# Designing a minibinder against a Mycoplasma carrier domain

The surface that the binder covers is largely helical, with neighbouring loops, and it mixes hydrophobic side chains with charged ones, mostly acidic. It belongs to a carrier domain-containing protein from Mycoplasma nasistruthionis.

Target sequence: MEIYILTMKSLVTNIYKSILNTNIKKIIRKKFTTLFLRLLYNYNMEERKLIIINELKRLSKKTNISEDDIIRDLGVDSLDLAELLFEAEERFGVSISDDQLRDVKTVKDIISMFTN

Starting binder, 83 residues: MDFFKFVSVYRKIKKTIRKLKRIGPVKISVSISQEDGDTLEVTLRITATRNGGDVVEEVIRETFSKEEVEKLIKLLERLAKEA

Here is the predicted structure of the unmutated complex.
Amino acid sequence: MEIYILTMKSLVTNIYKSILNTNIKKIIRKKFTTLFLRLLYNYNMEERKLIIINELKRLSKKTNISEDDIIRDLGVDSLDLAELLFEAEERFGVSISDDQLRDVKTVKDIISMFTN
Amino acid sequence: MDFFKFVSVYRKIKKTIRKLKRIGPVKISVSISQEDGDTLEVTLRITATRNGGDVVEEVIRETFSKEEVEKLIKLLERLAKEA
């Protein structure tokens, strides 16, 4: 995964630089820069989702996890979940409140804390 | 008490340790007091000492059943390994 992520980031960056160096009209350039930043943002959010799902698979010992799965039913130990969330907060630079955590029910709820 | 109690306690402890590590070396003291039926009060005193000897202290108080205290011990053992 780390090699794949680096390769995708390098490709997106090189495409962006190539477009900026062409003689594209100002209006098209502004719209393309906005679309590029949205694509990069979406790619980073999908990476976070994949990391969280893979960690939940490992902790639950399940091969498949759906976003609709209920966290309490995964069989994950509460200490292991606490470590996952703390590490994700550090890794992604996100601070989760106790109120957000109290409202968690599904895997999607956990993912959304780090992707929006 | 449920599944997310330990998630909340763990995060609170680690955030406090991170805050106080900026001040100096951190120590954690645990005391367990007061049996009220099946519940115990656990007090965590997390301290850091500045250069010059001033002590900064944060206190975390939580109530647990006897059964939950065993889980708390595992949490504290994990935190001790990280320190």

All structures and binding effects here are predicted by computer, and none has been measured in a laboratory. Each mutant is built on and compared with the template, the best design so far. Substitutions are always in the binder.

## The binder's N-terminal end and second helix

The starting design has no reliable placement on the target, so its contacts are unknown. What do Phe3 to Arg and Phe4 to Ser do at the beginning of its first helix?

Prediction: The mutant is predicted to bind worse. It also lacks a dependable pose, and the effects of losing each aromatic ring cannot be separated.

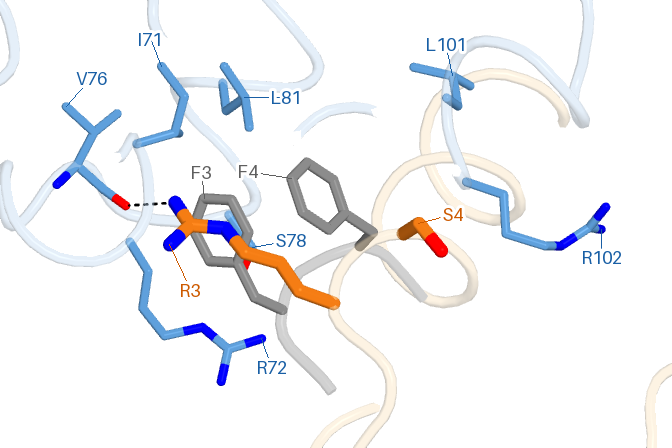
Phe3 to Arg and Phe4 to Ser near target Ile71, Arg72 and Leu81, with old side chains gray, new ones orange and target residues blue. Only one of the repeated predictions is pictured each time, with dashes for its possible hydrogen bonds; the text counts only contacts that most of the models share.

What about Phe3 to Val, a smaller hydrophobic residue?

Prediction: This is predicted to be tolerated, but the placement stays uncertain and the template is kept.

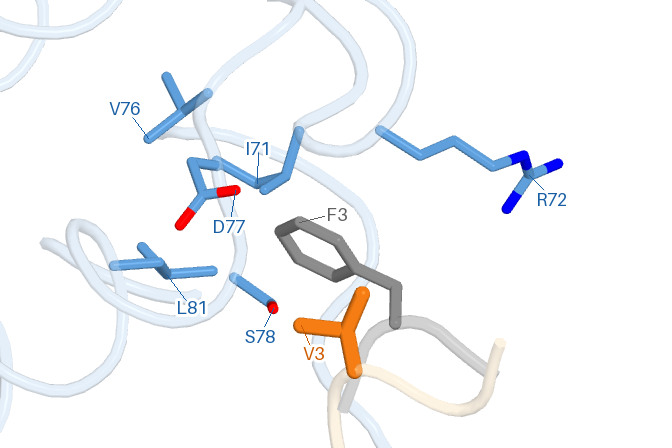
Phe3 to Val near target Val76, Ser78 and Leu81.

How does the binder fare with Asp2 to Ser, in the opening loop, and Phe4 to Gln?

Prediction: The modelled interaction is about the same. Neither polar replacement has contacts that can be trusted.

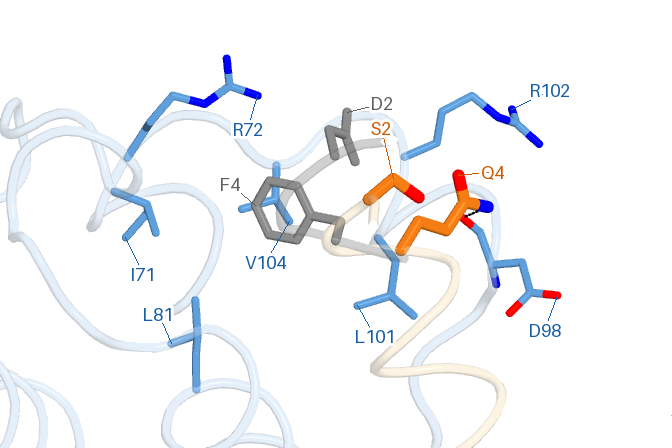
Asp2 to Ser and Phe4 to Gln near target Arg72, Leu81 and Val104.

Does Arg78 to Val, removing a positive charge from the second helix, matter?

Prediction: It is predicted to be harmless, although a design without a settled position says little about the role of that charge.

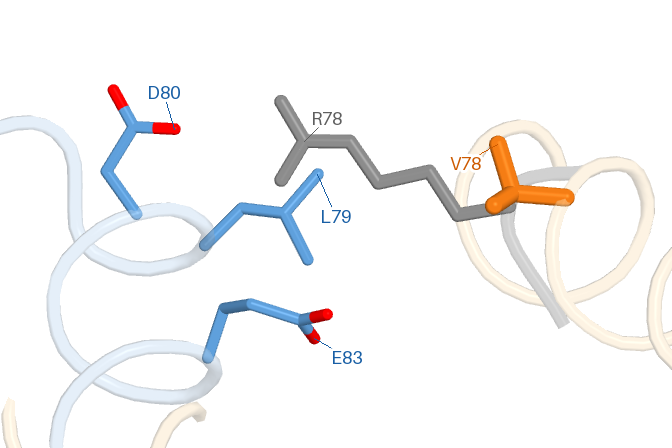
Arg78 to Val near target Leu79, Asp80 and Glu83.

What follows from Phe4 to Asp alone?

Prediction: The modelled interaction gets weaker. A small acid may be a poor stand-in for a hydrophobic ring, but there is no firm pose to show why.

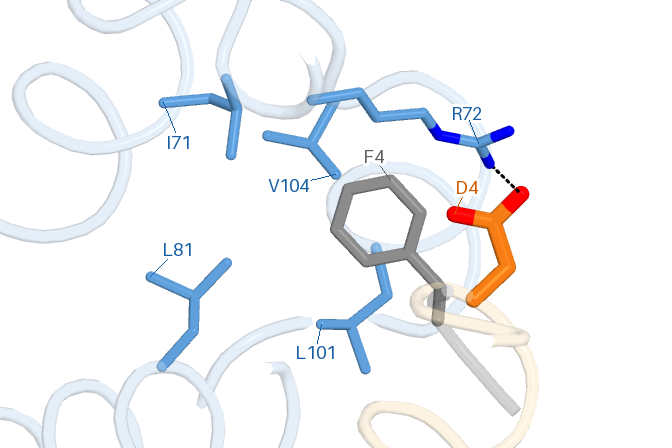
Phe4 to Asp near target Ile71, Leu81 and Val104.

## The middle of the first helix

What happens with Arg11 to Leu, at another position with no known contacts?

Prediction: The mutant is predicted to bind better and becomes the template. The binder now takes a definite position, with Leu11 against the target's Leu85 and Phe86. These greasy side chains probably welcome leucine more than a charge that is costly to bury.

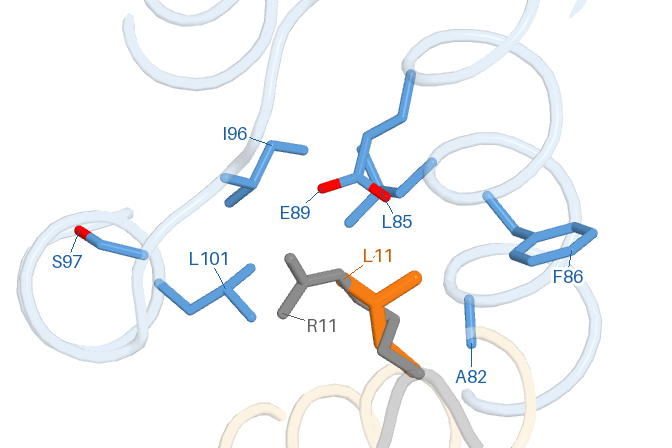
Arg11 to Leu near target Leu85 and Phe86.

Binder Lys15 forms a salt bridge with target Glu89 and a hydrogen bond to the backbone of target Ile96, while binder Glu82 sits near the like charge of target Glu83. What do Lys15 to Leu and Glu82 to Ala do?

Prediction: Together they are predicted to be damaging, and the pose becomes uncertain again. Leucine can make neither of lysine's polar bonds, which may outweigh any relief from repulsion.

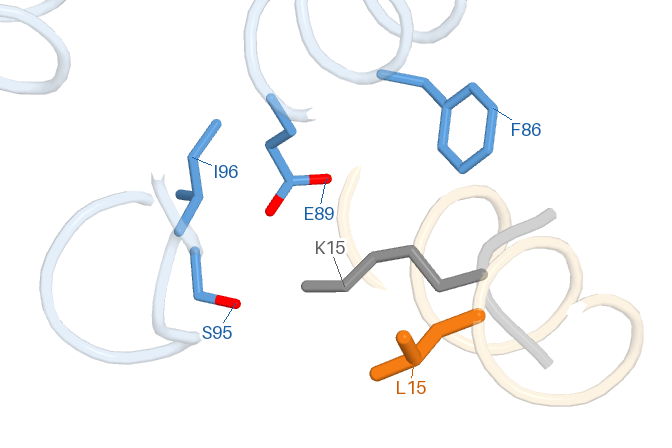
Lys15 to Leu near target Phe86, Glu89 and Ile96.

Can Lys15 to Arg serve the same partners, Glu89 and Ile96?

Prediction: Predicted binding is essentially unchanged, so the template stays. Arginine keeps both bonds, suggesting that either positive side chain fits. Elsewhere, binder Phe3 and Val7 gain hydrophobic contacts, and binder Arg18 loses its salt bridge to Glu89.

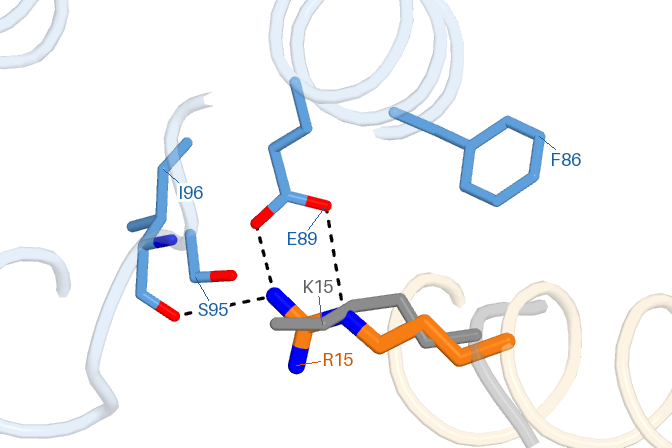
Lys15 to Arg near target Glu89 and Ile96.

What if Lys15 to Leu comes with Leu75 to Ile, at a second-helix position that rests on target Leu79?

Prediction: The pair is predicted to be harmful. Ile75 still touches Leu79 and Leu15 meets target Phe86, but the bonds to Glu89 and Ile96 are gone, as is Arg18's salt bridge. Those losses are the likely cause, though neither substitution is isolated.

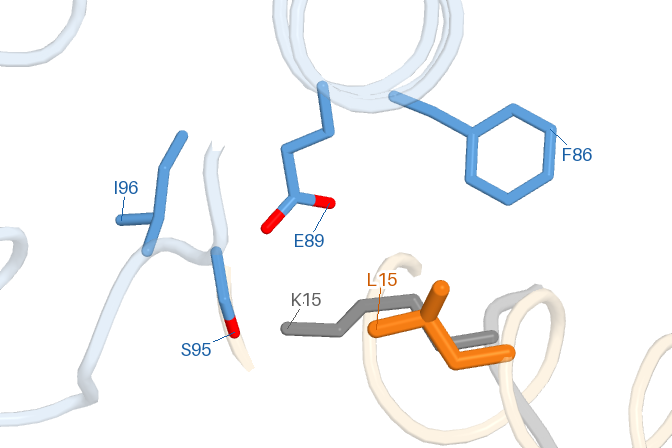
Lys15 to Leu near target Phe86, Glu89 and Ile96.

## The face formed by both helices

Binder Phe3 touches target Asp77, Ser78 and Leu81. Binder Tyr10 lies over target Leu79, Ala82 and Glu83, hydrogen bonding to the last, while binder Leu20 and Lys74 make no lasting contact. What comes of Phe3 to Tyr, Tyr10 to Met, Leu20 to Tyr and Lys74 to Glu?

Prediction: The modelled interaction gets much stronger, and all four enter the template. Tyr3 lies against target Arg72, Ser78 and Leu81 and hydrogen bonds to the backbone of target Val76, plausibly through its added hydroxyl. Met10 and Glu74 touch Leu79, and Tyr20 stays off the interface. Binder Phe4 and Lys14 gain contacts too, and Glu82's repulsion disappears. No single substitution can take the credit.

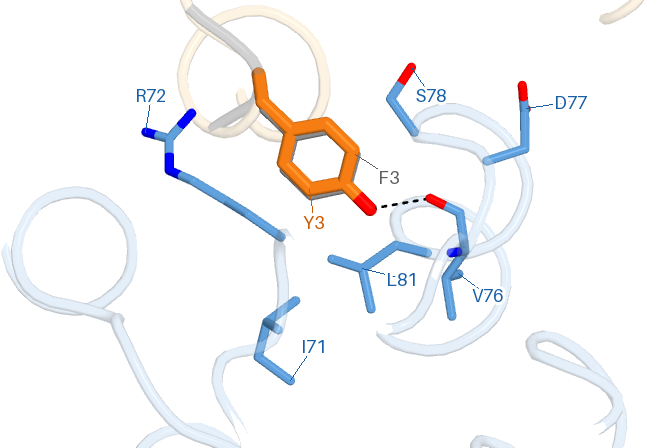
Phe3 to Tyr near target Arg72, Val76, Ser78 and Leu81.

Binder Phe6 rests on target Ser78, and binder Lys14 on target Glu83 and Phe86. How do Phe6 to Tyr and Lys14 to Met fare?

Prediction: This mutant is predicted to bind far worse. It can no longer be placed reliably, so contacts cannot say which substitution is responsible.

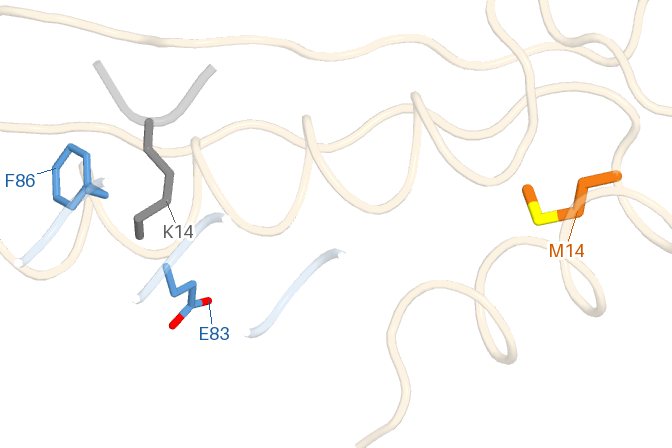
Lys14 to Met near target Glu83 and Phe86, with the mutant laid onto the template's pose.

Binder Met10 touches target Leu79, and binder Arg78 forms a salt bridge with target Glu83. What do Met10 to Phe and Arg78 to Gln do?

Prediction: They are predicted to be very damaging. Phe10 still meets Leu79, but Gln78 leaves the target and binder Glu74 loses Leu79. The salt bridge may matter now that the binder is docked, unlike when valine was tried here, or the rigid ring may fit poorly.

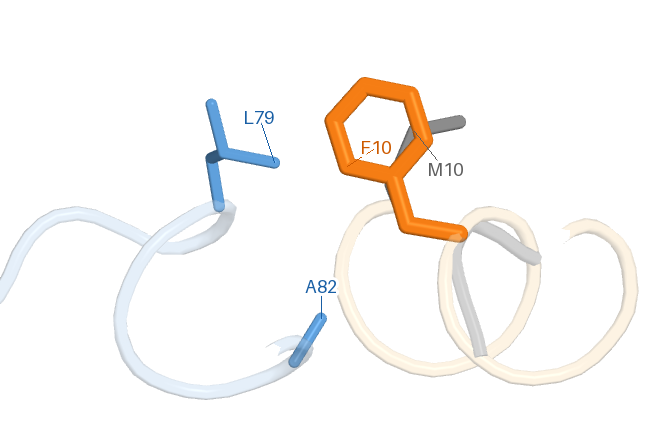
Met10 to Phe near target Leu79 and Ala82.

Binder Lys14 touches target Glu83 and Phe86, and binder Lys15 touches Phe86 and bonds to target Glu89 and Ile96. What about combining Lys14 to Met with Lys15 to Arg?

Prediction: The combination is predicted to be advantageous and is carried forward. Met14 adds target Ala82 to its contacts, and Arg15 keeps both polar bonds. Binder Phe6, Met10 and Lys71 gain packing, although Ser8 and Arg18 lose polar bonds. Since Arg15 was neutral on an earlier template, methionine's hydrophobic fit may supply the gain. The result also casts suspicion on Tyr6 in the previous Met14 mutant.

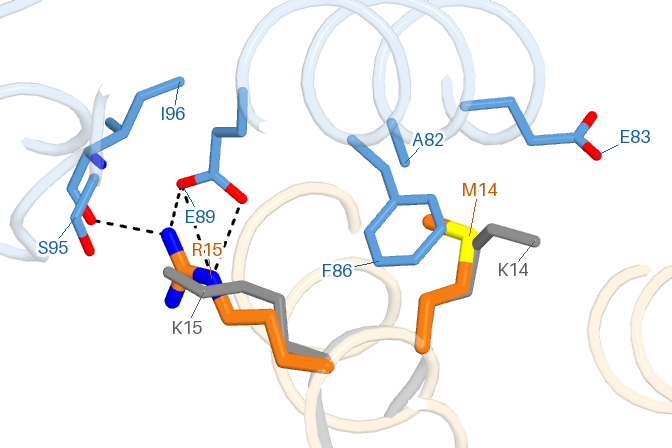
Lys14 to Met and Lys15 to Arg near target Ala82, Phe86, Glu89 and Ile96.

## The flanks of the interface

Binder Leu75 sits against target Leu79 and Glu83. What does Leu75 to Phe do?

Prediction: The modelled interaction gets weaker. Phe75 touches only Leu79, and its bulky ring may be awkward to accommodate.

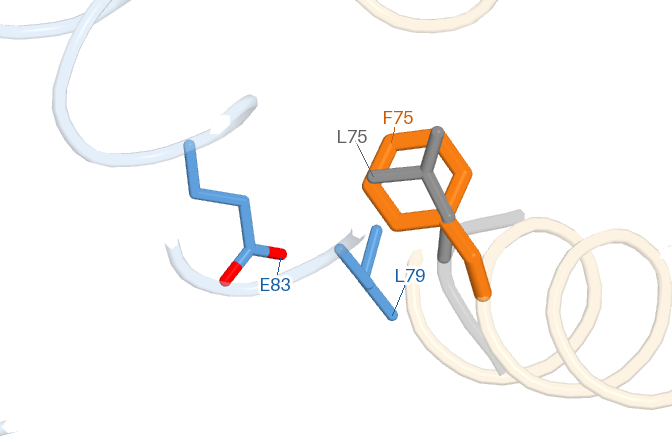
Leu75 to Phe near target Leu79 and Glu83.

Binder Phe4 nestles among target Ile71, Arg72, Leu81 and Val104, while binder Arg15 bonds to target Glu89 and Ile96. What follows from Phe4 to Tyr with Arg15 to Glu?

Prediction: The mutant is predicted to bind much worse. Tyr4 keeps only Val104, and binder Asp2 loses its salt bridge to Arg72. Glu15 gives up both bonds and brings a negative charge close to Glu89. Repulsion and poorer packing could both contribute.

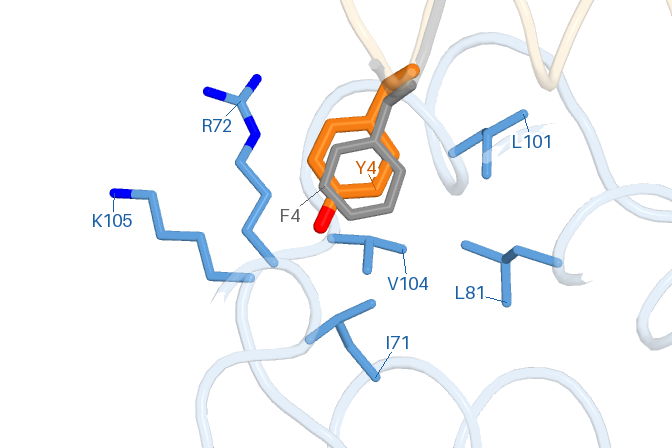
Phe4 to Tyr near target Ile71, Arg72, Leu81 and Val104.

How does Leu75 to Met fare at the position touching target Leu79 and Glu83?

Prediction: It is predicted to be tolerated, and the template is unchanged. Like phenylalanine, methionine keeps only Leu79, so contacts do not explain their different outcomes. Its flexibility may.

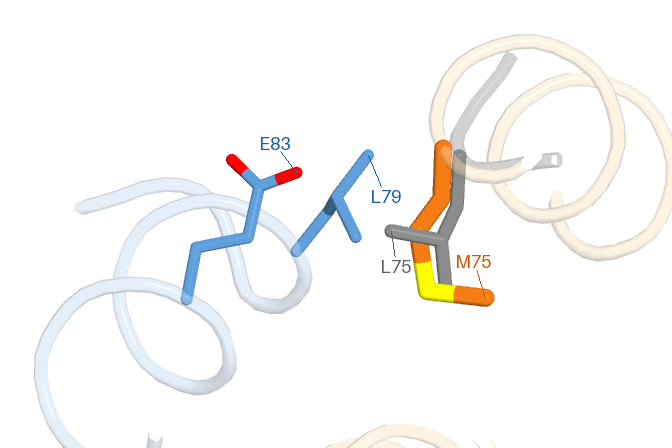
Leu75 to Met near target Leu79 and Glu83.

Binder Lys71 forms a salt bridge with target Asp77, hydrogen bonds to target Ser78 and touches target Leu79. What does Lys71 to Tyr do together with Phe4 to Met, in the pocket by target Ile71 and Leu81?

Prediction: The pair is predicted to be harmful. Tyr71 retains only Leu79, which binder Phe6 no longer touches. Met4 contacts target Leu101 and Val104 but leaves Ile71, Arg72 and Leu81. Either the lost polar bonds or the altered packing could be responsible.

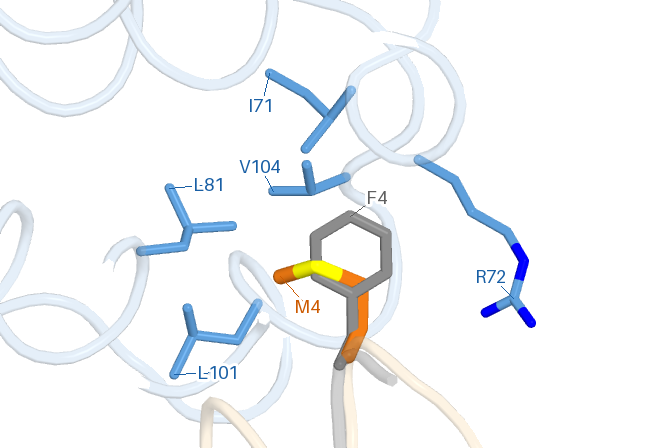
Phe4 to Met near target Ile71, Leu81, Leu101 and Val104.

## What this target wants

The best design carries Tyr3, Met10, Leu11, Met14, Arg15, Tyr20 and Glu74. It is predicted to bind far better than the start, with a confidently modelled interface.

Final binder: MDYFKFVSVMLKIMRTIRKYKRIGPVKISVSISQEDGDTLEVTLRITATRNGGDVVEEVIRETFSKEEVEKLIELLERLAKEA

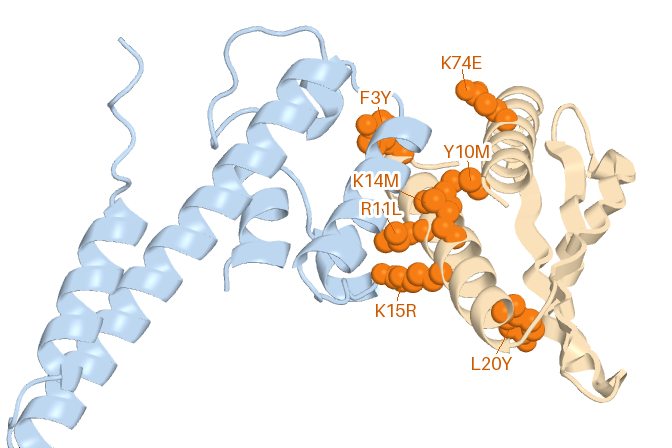
The final complex, with the target pale blue, the binder pale orange and side chains that differ from the start as orange spheres.

The predictions favor a hydrophobic stripe along the binder's first helix. Leu11, against target Leu85 and Phe86, is the one substitution that helps when tried alone. Phe4 fills the pocket by target Ile71, Leu81 and Val104, while Phe6, Val7, Met10 and Met14 cover the target's helix from Ser78 to Phe86. Tyr3 adds a backbone hydrogen bond, and position 75 suits leucine or methionine.

Around that stripe, the predictions favor complementary charges: binder Arg15 or Lys15 for target Glu89, binder Lys71 for target Asp77, binder Arg78 for target Glu83, and binder Asp2 for target Arg72.

They disfavor aspartate at position 4 and phenylalanine at 75. On the weaker evidence of combined substitutions, they also argue against leucine or glutamate at 15, tyrosine at 6, phenylalanine at 10, and replacing Phe4, Lys71 or Arg78 once the binder is docked.